# Mutating a helical minibinder against an HMA domain

The binder covered a helical face and a neighbouring strand of an HMA domain-containing protein from the Microgenomates group. On this surface, exposed leucines lay between a cluster of acidic side chains and a short segment bearing tyrosine, valine and arginine.

Target sequence: MITKQIFKIEGMHCTSCSLLIEGDLEDLNGVLNAQANYVRSECLVEFDDEQLNTEVIIGTVAQIGYKLQPLT

The 93-residue starting binder, which met the target with helices 1 and 2: SEREREEREARLNLDAFAGFLREELRKVRETGRTLSRKMLAHILRRSTKALARLRAAGMSAEVMRRAREAFMILVELFRAQGADTREAEALLQ

Computed backbone of the complex, before any changes:
Amino acid sequence: MITKQIFKIEGMHCTSCSLLIEGDLEDLNGVLNAQANYVRSECLVEFDDEQLNTEVIIGTVAQIGYKLQPLT
Amino acid sequence: SEREREEREARLNLDAFAGFLREELRKVRETGRTLSRKMLAHILRRSTKALARLRAAGMSAEVMRRAREAFMILVELFRAQGADTREAEALLQ
């Protein structure tokens, strides 16, 4: 099933940060789309919840130095 | 209003994006430091999706003008790096 989840991004202070986050997430198998909103410090991720879960998404972004927290 | 907020957020995000593109263009022109092919492809995909969303939302002429300005810089960035500009130029269509 395709799930849309919004995450709050902690520590995002530049536009290049959002591009890195989007790029790394879109490289994951099962991620169809990642849209980081710099102004809101939020990232919308569309993913196949049969291929990955939010823990993988959070962990991926953490490896490049940013903390994602799910919003409902 | 919610629409005014959406318009302001779009303008601010587009301004930040344009600023990023101007800095990368400056780096290419002054130092020869380029973005990777993968990053260029991502930026192009992101821009294409952003344009589609702005059009679908019926954003104001002001927002669309800022989008066009950012996309013109993107074309120049691709050109400065010797990358094919045709897809980026299509954003200006």

All structures and outcomes described here were predicted by computation, and none was tested experimentally. Each variant was made from, and compared with, the best design so far, called the incumbent.

1. F20W enlarged the binder's Phe20, which rested on target Thr15, Ser16 and Leu19 from helix 1. This mutation tended to leave predicted binding alone, and the incumbent stayed. Tryptophan covered the same residues while binder Ile43 lost touch with Leu19, so the larger ring apparently offered no net advantage.

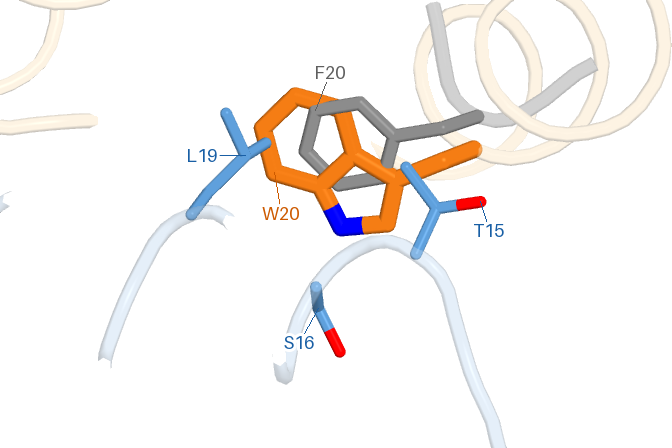
F20W, with the old side chain in gray, the new in orange, and target Thr15, Ser16 and Leu19 in blue. Dashes in these pictures mark polar contacts in a single prediction; the discussion ignores those that don't recur across predictions.

2. E9D and R45Y altered the binder's salt bridges from Glu9 (helix 1) to target Arg40 and from Arg45 (helix 2) to target Glu26. Carrying both, the binder was expected to attach less firmly. No reliable pose emerged; shortening one charged side chain and neutralizing the other may have loosened both helices.

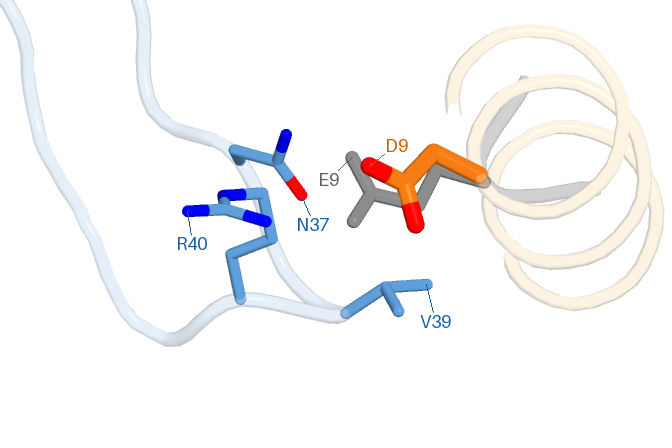
E9D beside target Asn37, Val39 and Arg40.

3. E9K and R45K changed the same partners of target Arg40 and Glu26. The predicted effect was weaker binding. The binder could not be placed with confidence, but lysine at position 9 would plausibly repel Arg40.

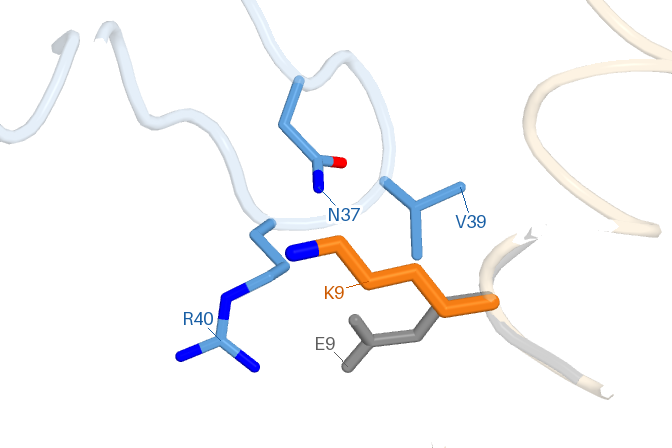
E9K, laid onto the earlier design's pose, near target Asn37, Val39 and Arg40.

4. R46F replaced a helix 2 arginine that lay against target Leu19 and formed a salt bridge with Glu22. The predicted outcome was a gain in binding, and this variant became the incumbent. Phe46 kept the Leu19 contact, binder Lys49 took over Glu22 and reached the Ala34 backbone, and binder Arg45 replaced Lys38 as the partner of Asp27. Binder His42 left Glu22. A nonpolar ring probably suited the leucine better, while a neighbour satisfied the acid.

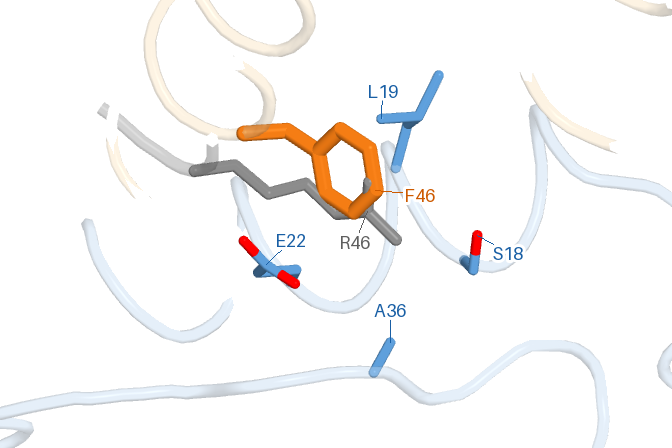
R46F among target Ser18, Leu19, Glu22 and Ala36.

5. F20W, over target Thr15, Ser16 and Leu19, was combined with R53Q, at a helix 2 arginine lying against target Gln35. The pair tended to worsen modelled binding. Trp20 kept the old contacts and Gln53 hydrogen-bonded to Gln35, but binder Arg45 lost its salt bridge to Asp27, a possible source of the decline.

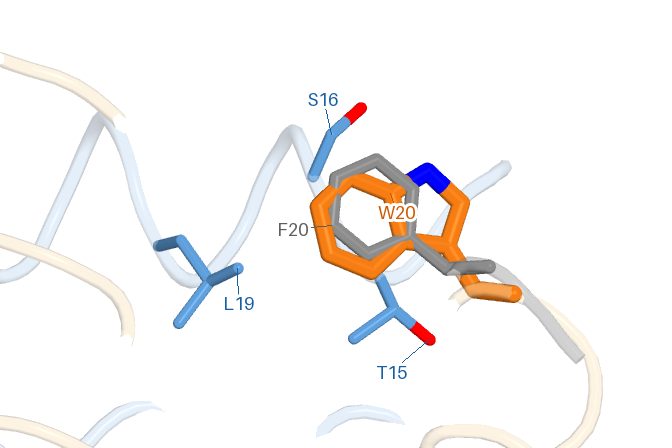
F20W against target Thr15, Ser16 and Leu19.

6. E9M removed the charge paired with target Arg40, and A16Y enlarged a helix 1 alanine that touched target Tyr38 and bonded through its backbone to Thr15. With these mutations, the binder was predicted to attach far less firmly. Its placement was uncertain; a lost salt bridge, crowding at position 16, or both could have been responsible.

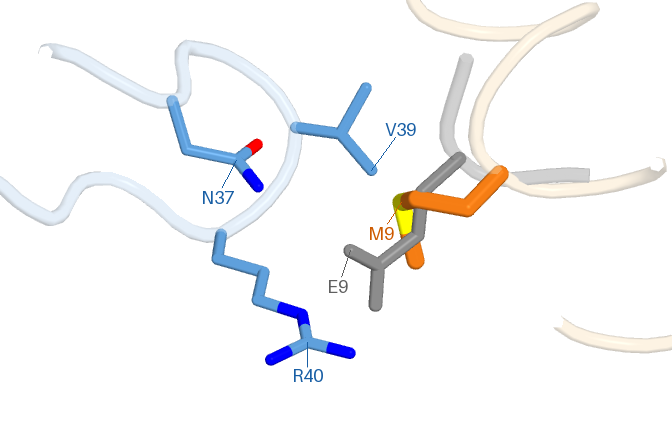
E9M beside target Asn37, Val39 and Arg40.

7. H42M and R45E altered helix 2, where His42 touched target Leu20 and Gly23 and hydrogen-bonded to Asp24, and Arg45 paired with target Glu26 and Asp27. The expected effect was much weaker binding. There was no dependable pose to inspect, although a glutamate facing those acids would presumably be repelled.

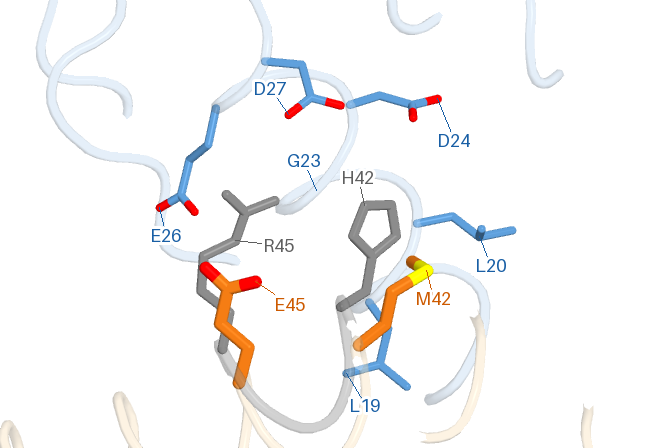
H42M and R45E opposite target Leu20, Gly23, Asp24, Glu26 and Asp27.

8. F17Y and M39Y replaced the binder's Phe17 (helix 1) and Met39 (helix 2), which covered target Leu19 and Leu20 respectively. The computed outcome was a loss of binding. Tyr17 lay against Thr15 instead, Tyr39 only grazed Ser16, and binder Ala16 lost its backbone bond to Thr15. The more polar tyrosines seemed to be poorer partners for the leucines.

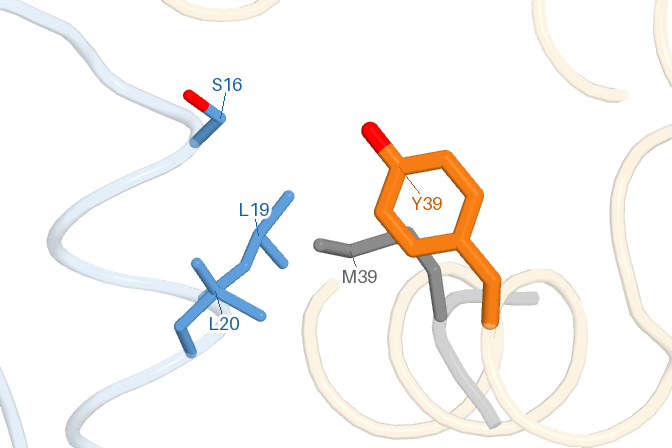
M39Y near target Ser16, Leu19 and Leu20.

9. N13E changed a helix 1 asparagine that hydrogen-bonded to target Asn37 and the backbone of Tyr38 and Val39, while R53M changed the arginine on target Gln35. Together they tended to worsen predicted binding greatly, leaving no trustworthy pose. An amide both donates and accepts hydrogen bonds, so a carboxylate, which only accepts, may have broken the network.

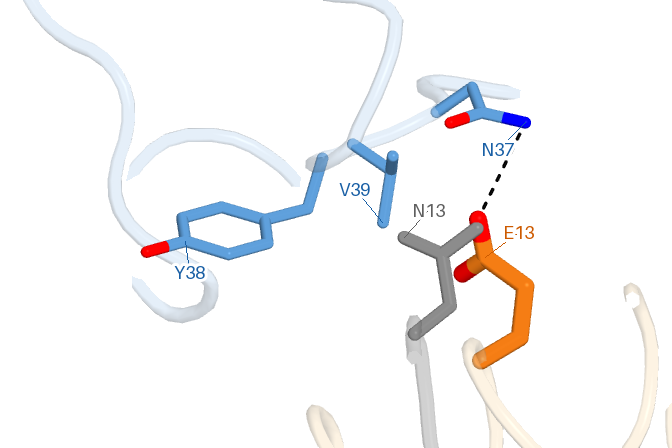
N13E beside target Asn37, Tyr38 and Val39.

10. R53Q alone shortened the side chain resting on target Gln35. Carrying it, the binder was expected to hold less firmly. As in variant 5, a hydrogen bond to Gln35 appeared and binder Arg45 parted from Asp27, suggesting that R53Q sufficed to explain that earlier loss.

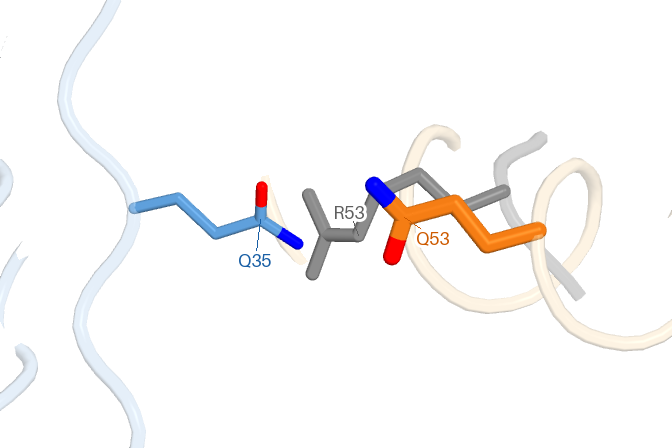
R53Q beside target Gln35.

11. K49H replaced a helix 2 lysine that paired with target Glu22 and Glu26 and hydrogen-bonded to Asn33 and the Ala34 backbone. The predicted effect was far weaker binding. The complex could not be modelled confidently, but histidine, shorter and mostly neutral, probably could not link the target's helix and strand as lysine had.

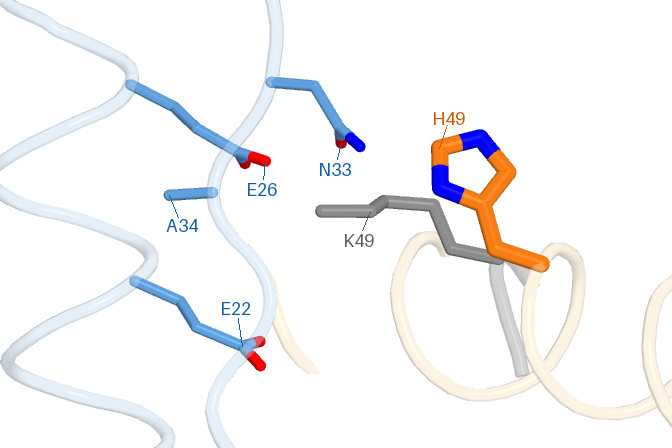
K49H among target Glu22, Glu26, Asn33 and Ala34.

12. F20W and H42Y enlarged two binder rings, the first on target Thr15, Ser16 and Leu19, the second on Leu20, Gly23 and Asp24. The predicted outcome was a large gain in binding, and both mutations entered the incumbent. Trp20 kept the same partners, while Tyr42 lay across Leu20, Gly23 and Asp24 and hydrogen-bonded to both Asp24 and Asp27. Binder Ala16 lost its bond to Thr15. Since F20W had earlier been neutral, tyrosine seemed the likelier contributor, though it was not tried alone. Glycine leaves room on a helix surface for such a ring.

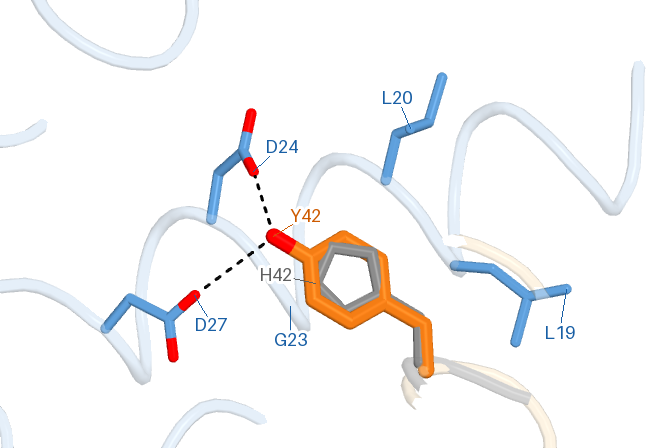
H42Y over target Leu20, Gly23, Asp24 and Asp27.

13. A16S added a hydroxyl beside target Tyr38, and Y42N removed the ring spanning target Leu20, Gly23 and Asp24. This combination tended to worsen computed binding sharply. Binder Ser16 bonded to Thr15, but Asn42 scarcely reached Leu19 and Gly23, and binder Arg45 let go of Gly23 and Asp27 as Lys38 picked up the latter. The lost aromatic packing probably outweighed the new polar contacts.

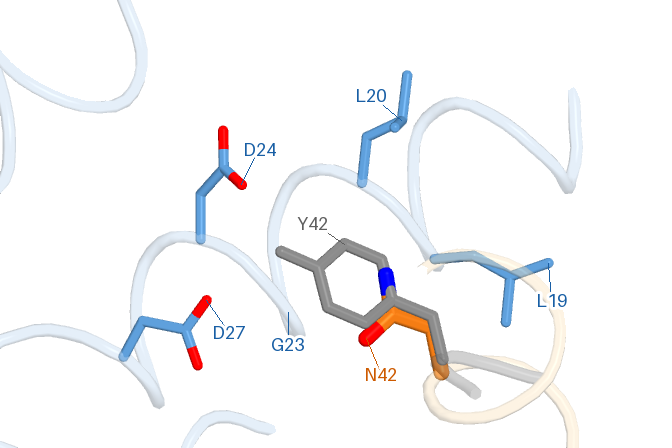
Y42N opposite target Leu19, Leu20, Gly23, Asp24 and Asp27.

14. T34P, in a binder loop, and A41R, in helix 2, changed residues with no persistent target contact. Carrying both, the binder was predicted to attach more firmly, and it became the incumbent. Arg41 formed a salt bridge with target Asp27, while Pro34 remained outside the interface. The added charge pair may have helped, as may a stiffer loop; the two were not separated.

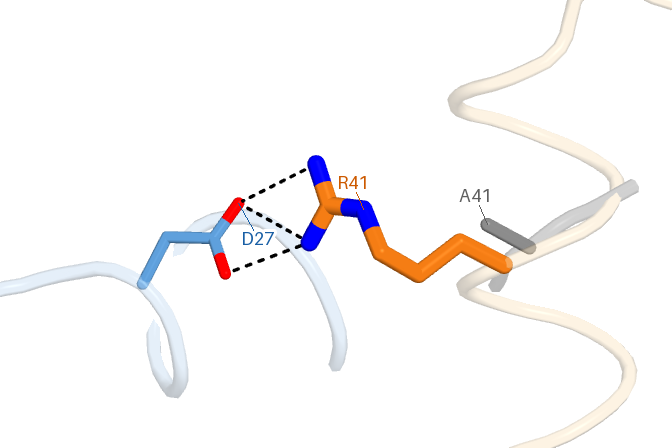
A41R beside target Asp27.

15. E9D shortened the partner of target Arg40, and K49H replaced the lysine linking target Glu22, Glu26, Asn33 and Ala34. The computed effect was weaker binding. Asp9 preserved its salt bridge, whereas His49 merely brushed Glu26, which pointed to the lost lysine network as the main cost.

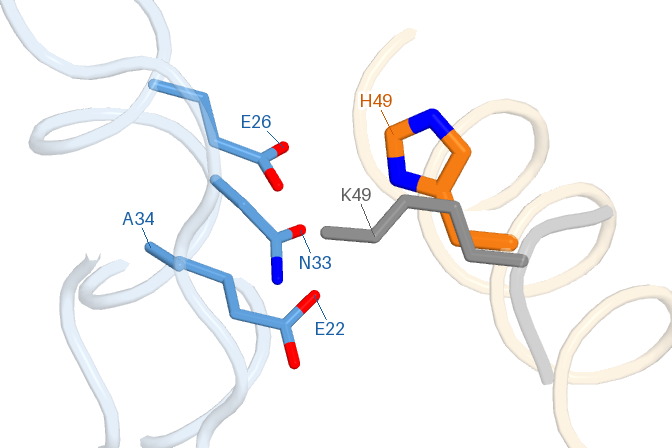
K49H near target Glu22, Glu26, Asn33 and Ala34.

16. F17I changed a ring that by now only skimmed target Thr15 and Leu19, and Y42W replaced the tyrosine bonded to target Asp24 and Asp27. The modelled outcome was a large loss of binding. Ile17 touched Thr15, and Trp42 kept the packing and the Asp27 bond but not the bond to Asp24. These modest changes did not readily explain so large a loss.

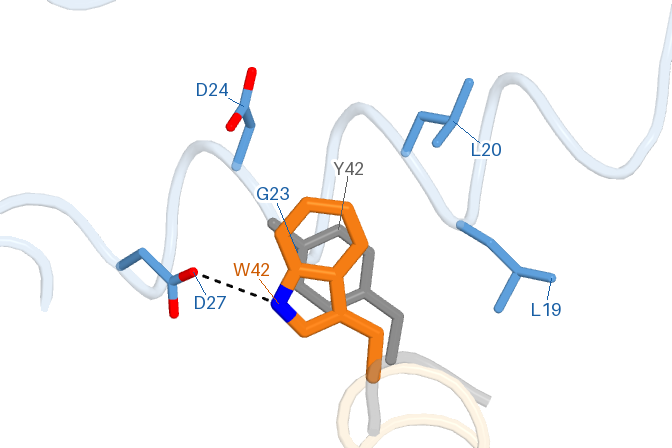
Y42W over target Leu20, Gly23, Asp24 and Asp27.

17. A16E replaced the alanine against target Tyr38, and R41W the arginine paired with target Asp27. The pair tended to worsen predicted binding severely. Glu16 stayed on Tyr38 and bonded to Thr15, but Trp41 found no lasting partner. The missing salt bridge and the cost of confining a charge at position 16 may both have mattered.

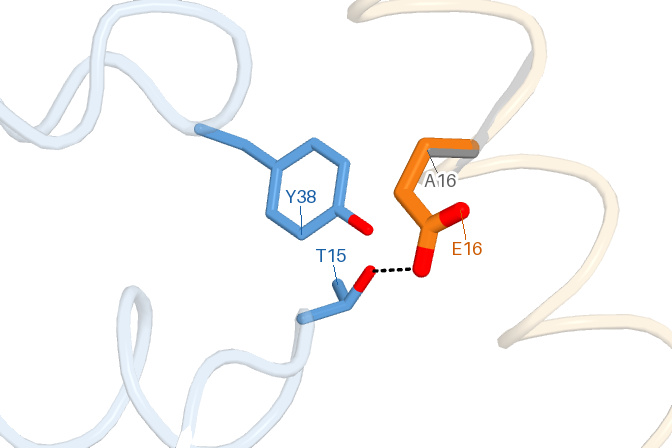
A16E beside target Thr15 and Tyr38.

18. W20F restored phenylalanine over target Thr15, Ser16 and Leu19, and Y42R replaced the ring on target Leu20, Gly23 and Asp24. So altered, the binder was expected to attach far less firmly. Phe20 kept the same contacts and Arg42 paired with Asp24 and Asp27, but binder positions 39 and 42 both left Leu20, and binder Arg41 lost Asp27. The new salt bridges apparently came at the expense of existing contacts.

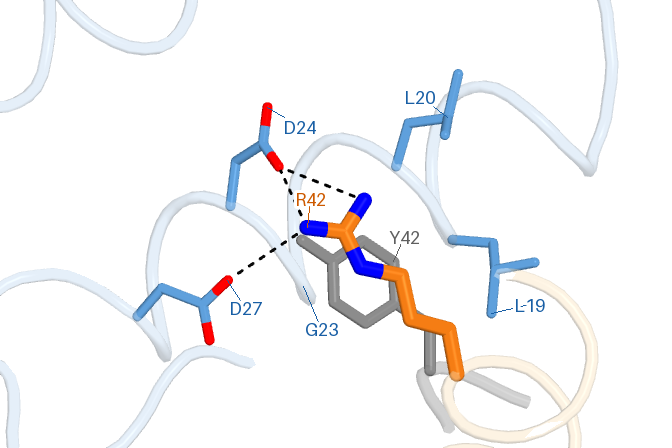
Y42R facing target Leu20, Gly23, Asp24 and Asp27.

19. Y42R alone replaced that same tyrosine, with its hydrogen bonds to target Asp24 and Asp27. The predicted effect was much weaker binding, even with Trp20 retained. Arg42 again paired with both acids, while the Leu20 packing and the binder's Arg41 bridge disappeared. Arginine probably competed with its neighbour and covered the leucine poorly.

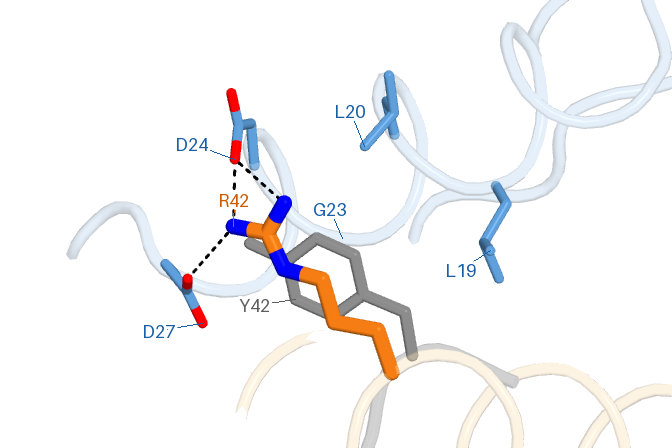
Y42R near target Leu19, Leu20, Gly23, Asp24 and Asp27.

The best design overall was variant 14, which carried F20W, T34P, A41R, H42Y and R46F. Its interface was modelled with confidence, and its predicted binding was far better than that of the starting design.

Final sequence: SEREREEREARLNLDAFAGWLREELRKVRETGRPLSRKMLRYILRFSTKALARLRAAGMSAEVMRRAREAFMILVELFRAQGADTREAEALLQ

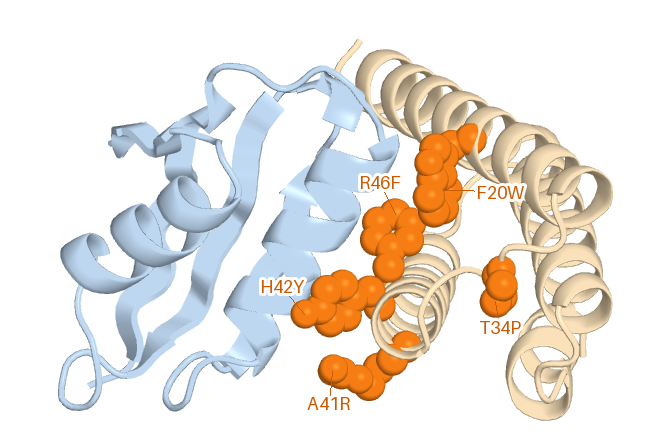
The final complex, with the target in pale blue, the binder in pale orange, and side chains that differ from the start as orange spheres.

For this target, the predictions favored nonpolar cover for Leu19 and Leu20, supplied by the binder's Phe46, Met39 and either tryptophan or phenylalanine at position 20. At binder position 42 they favored tyrosine, whose ring lay over target Gly23 while it bonded to Asp24 and Asp27. Around this centre, long positive side chains, the binder's Arg41, Arg45 and especially Lys49, met the target's acids, and Arg53 rested on target Gln35. On helix 1, the favored design kept an acid at position 9 for target Arg40, an amide at 13 for the target backbone and a small alanine at 16, although these were only ever changed alongside other residues. The predictions argued against shortening Lys49 to histidine or Arg53 to glutamine and against trading Tyr42 for extra salt bridges. Less directly, they disfavored tyrosines at positions 17 and 39 and like charges facing each other across the interface.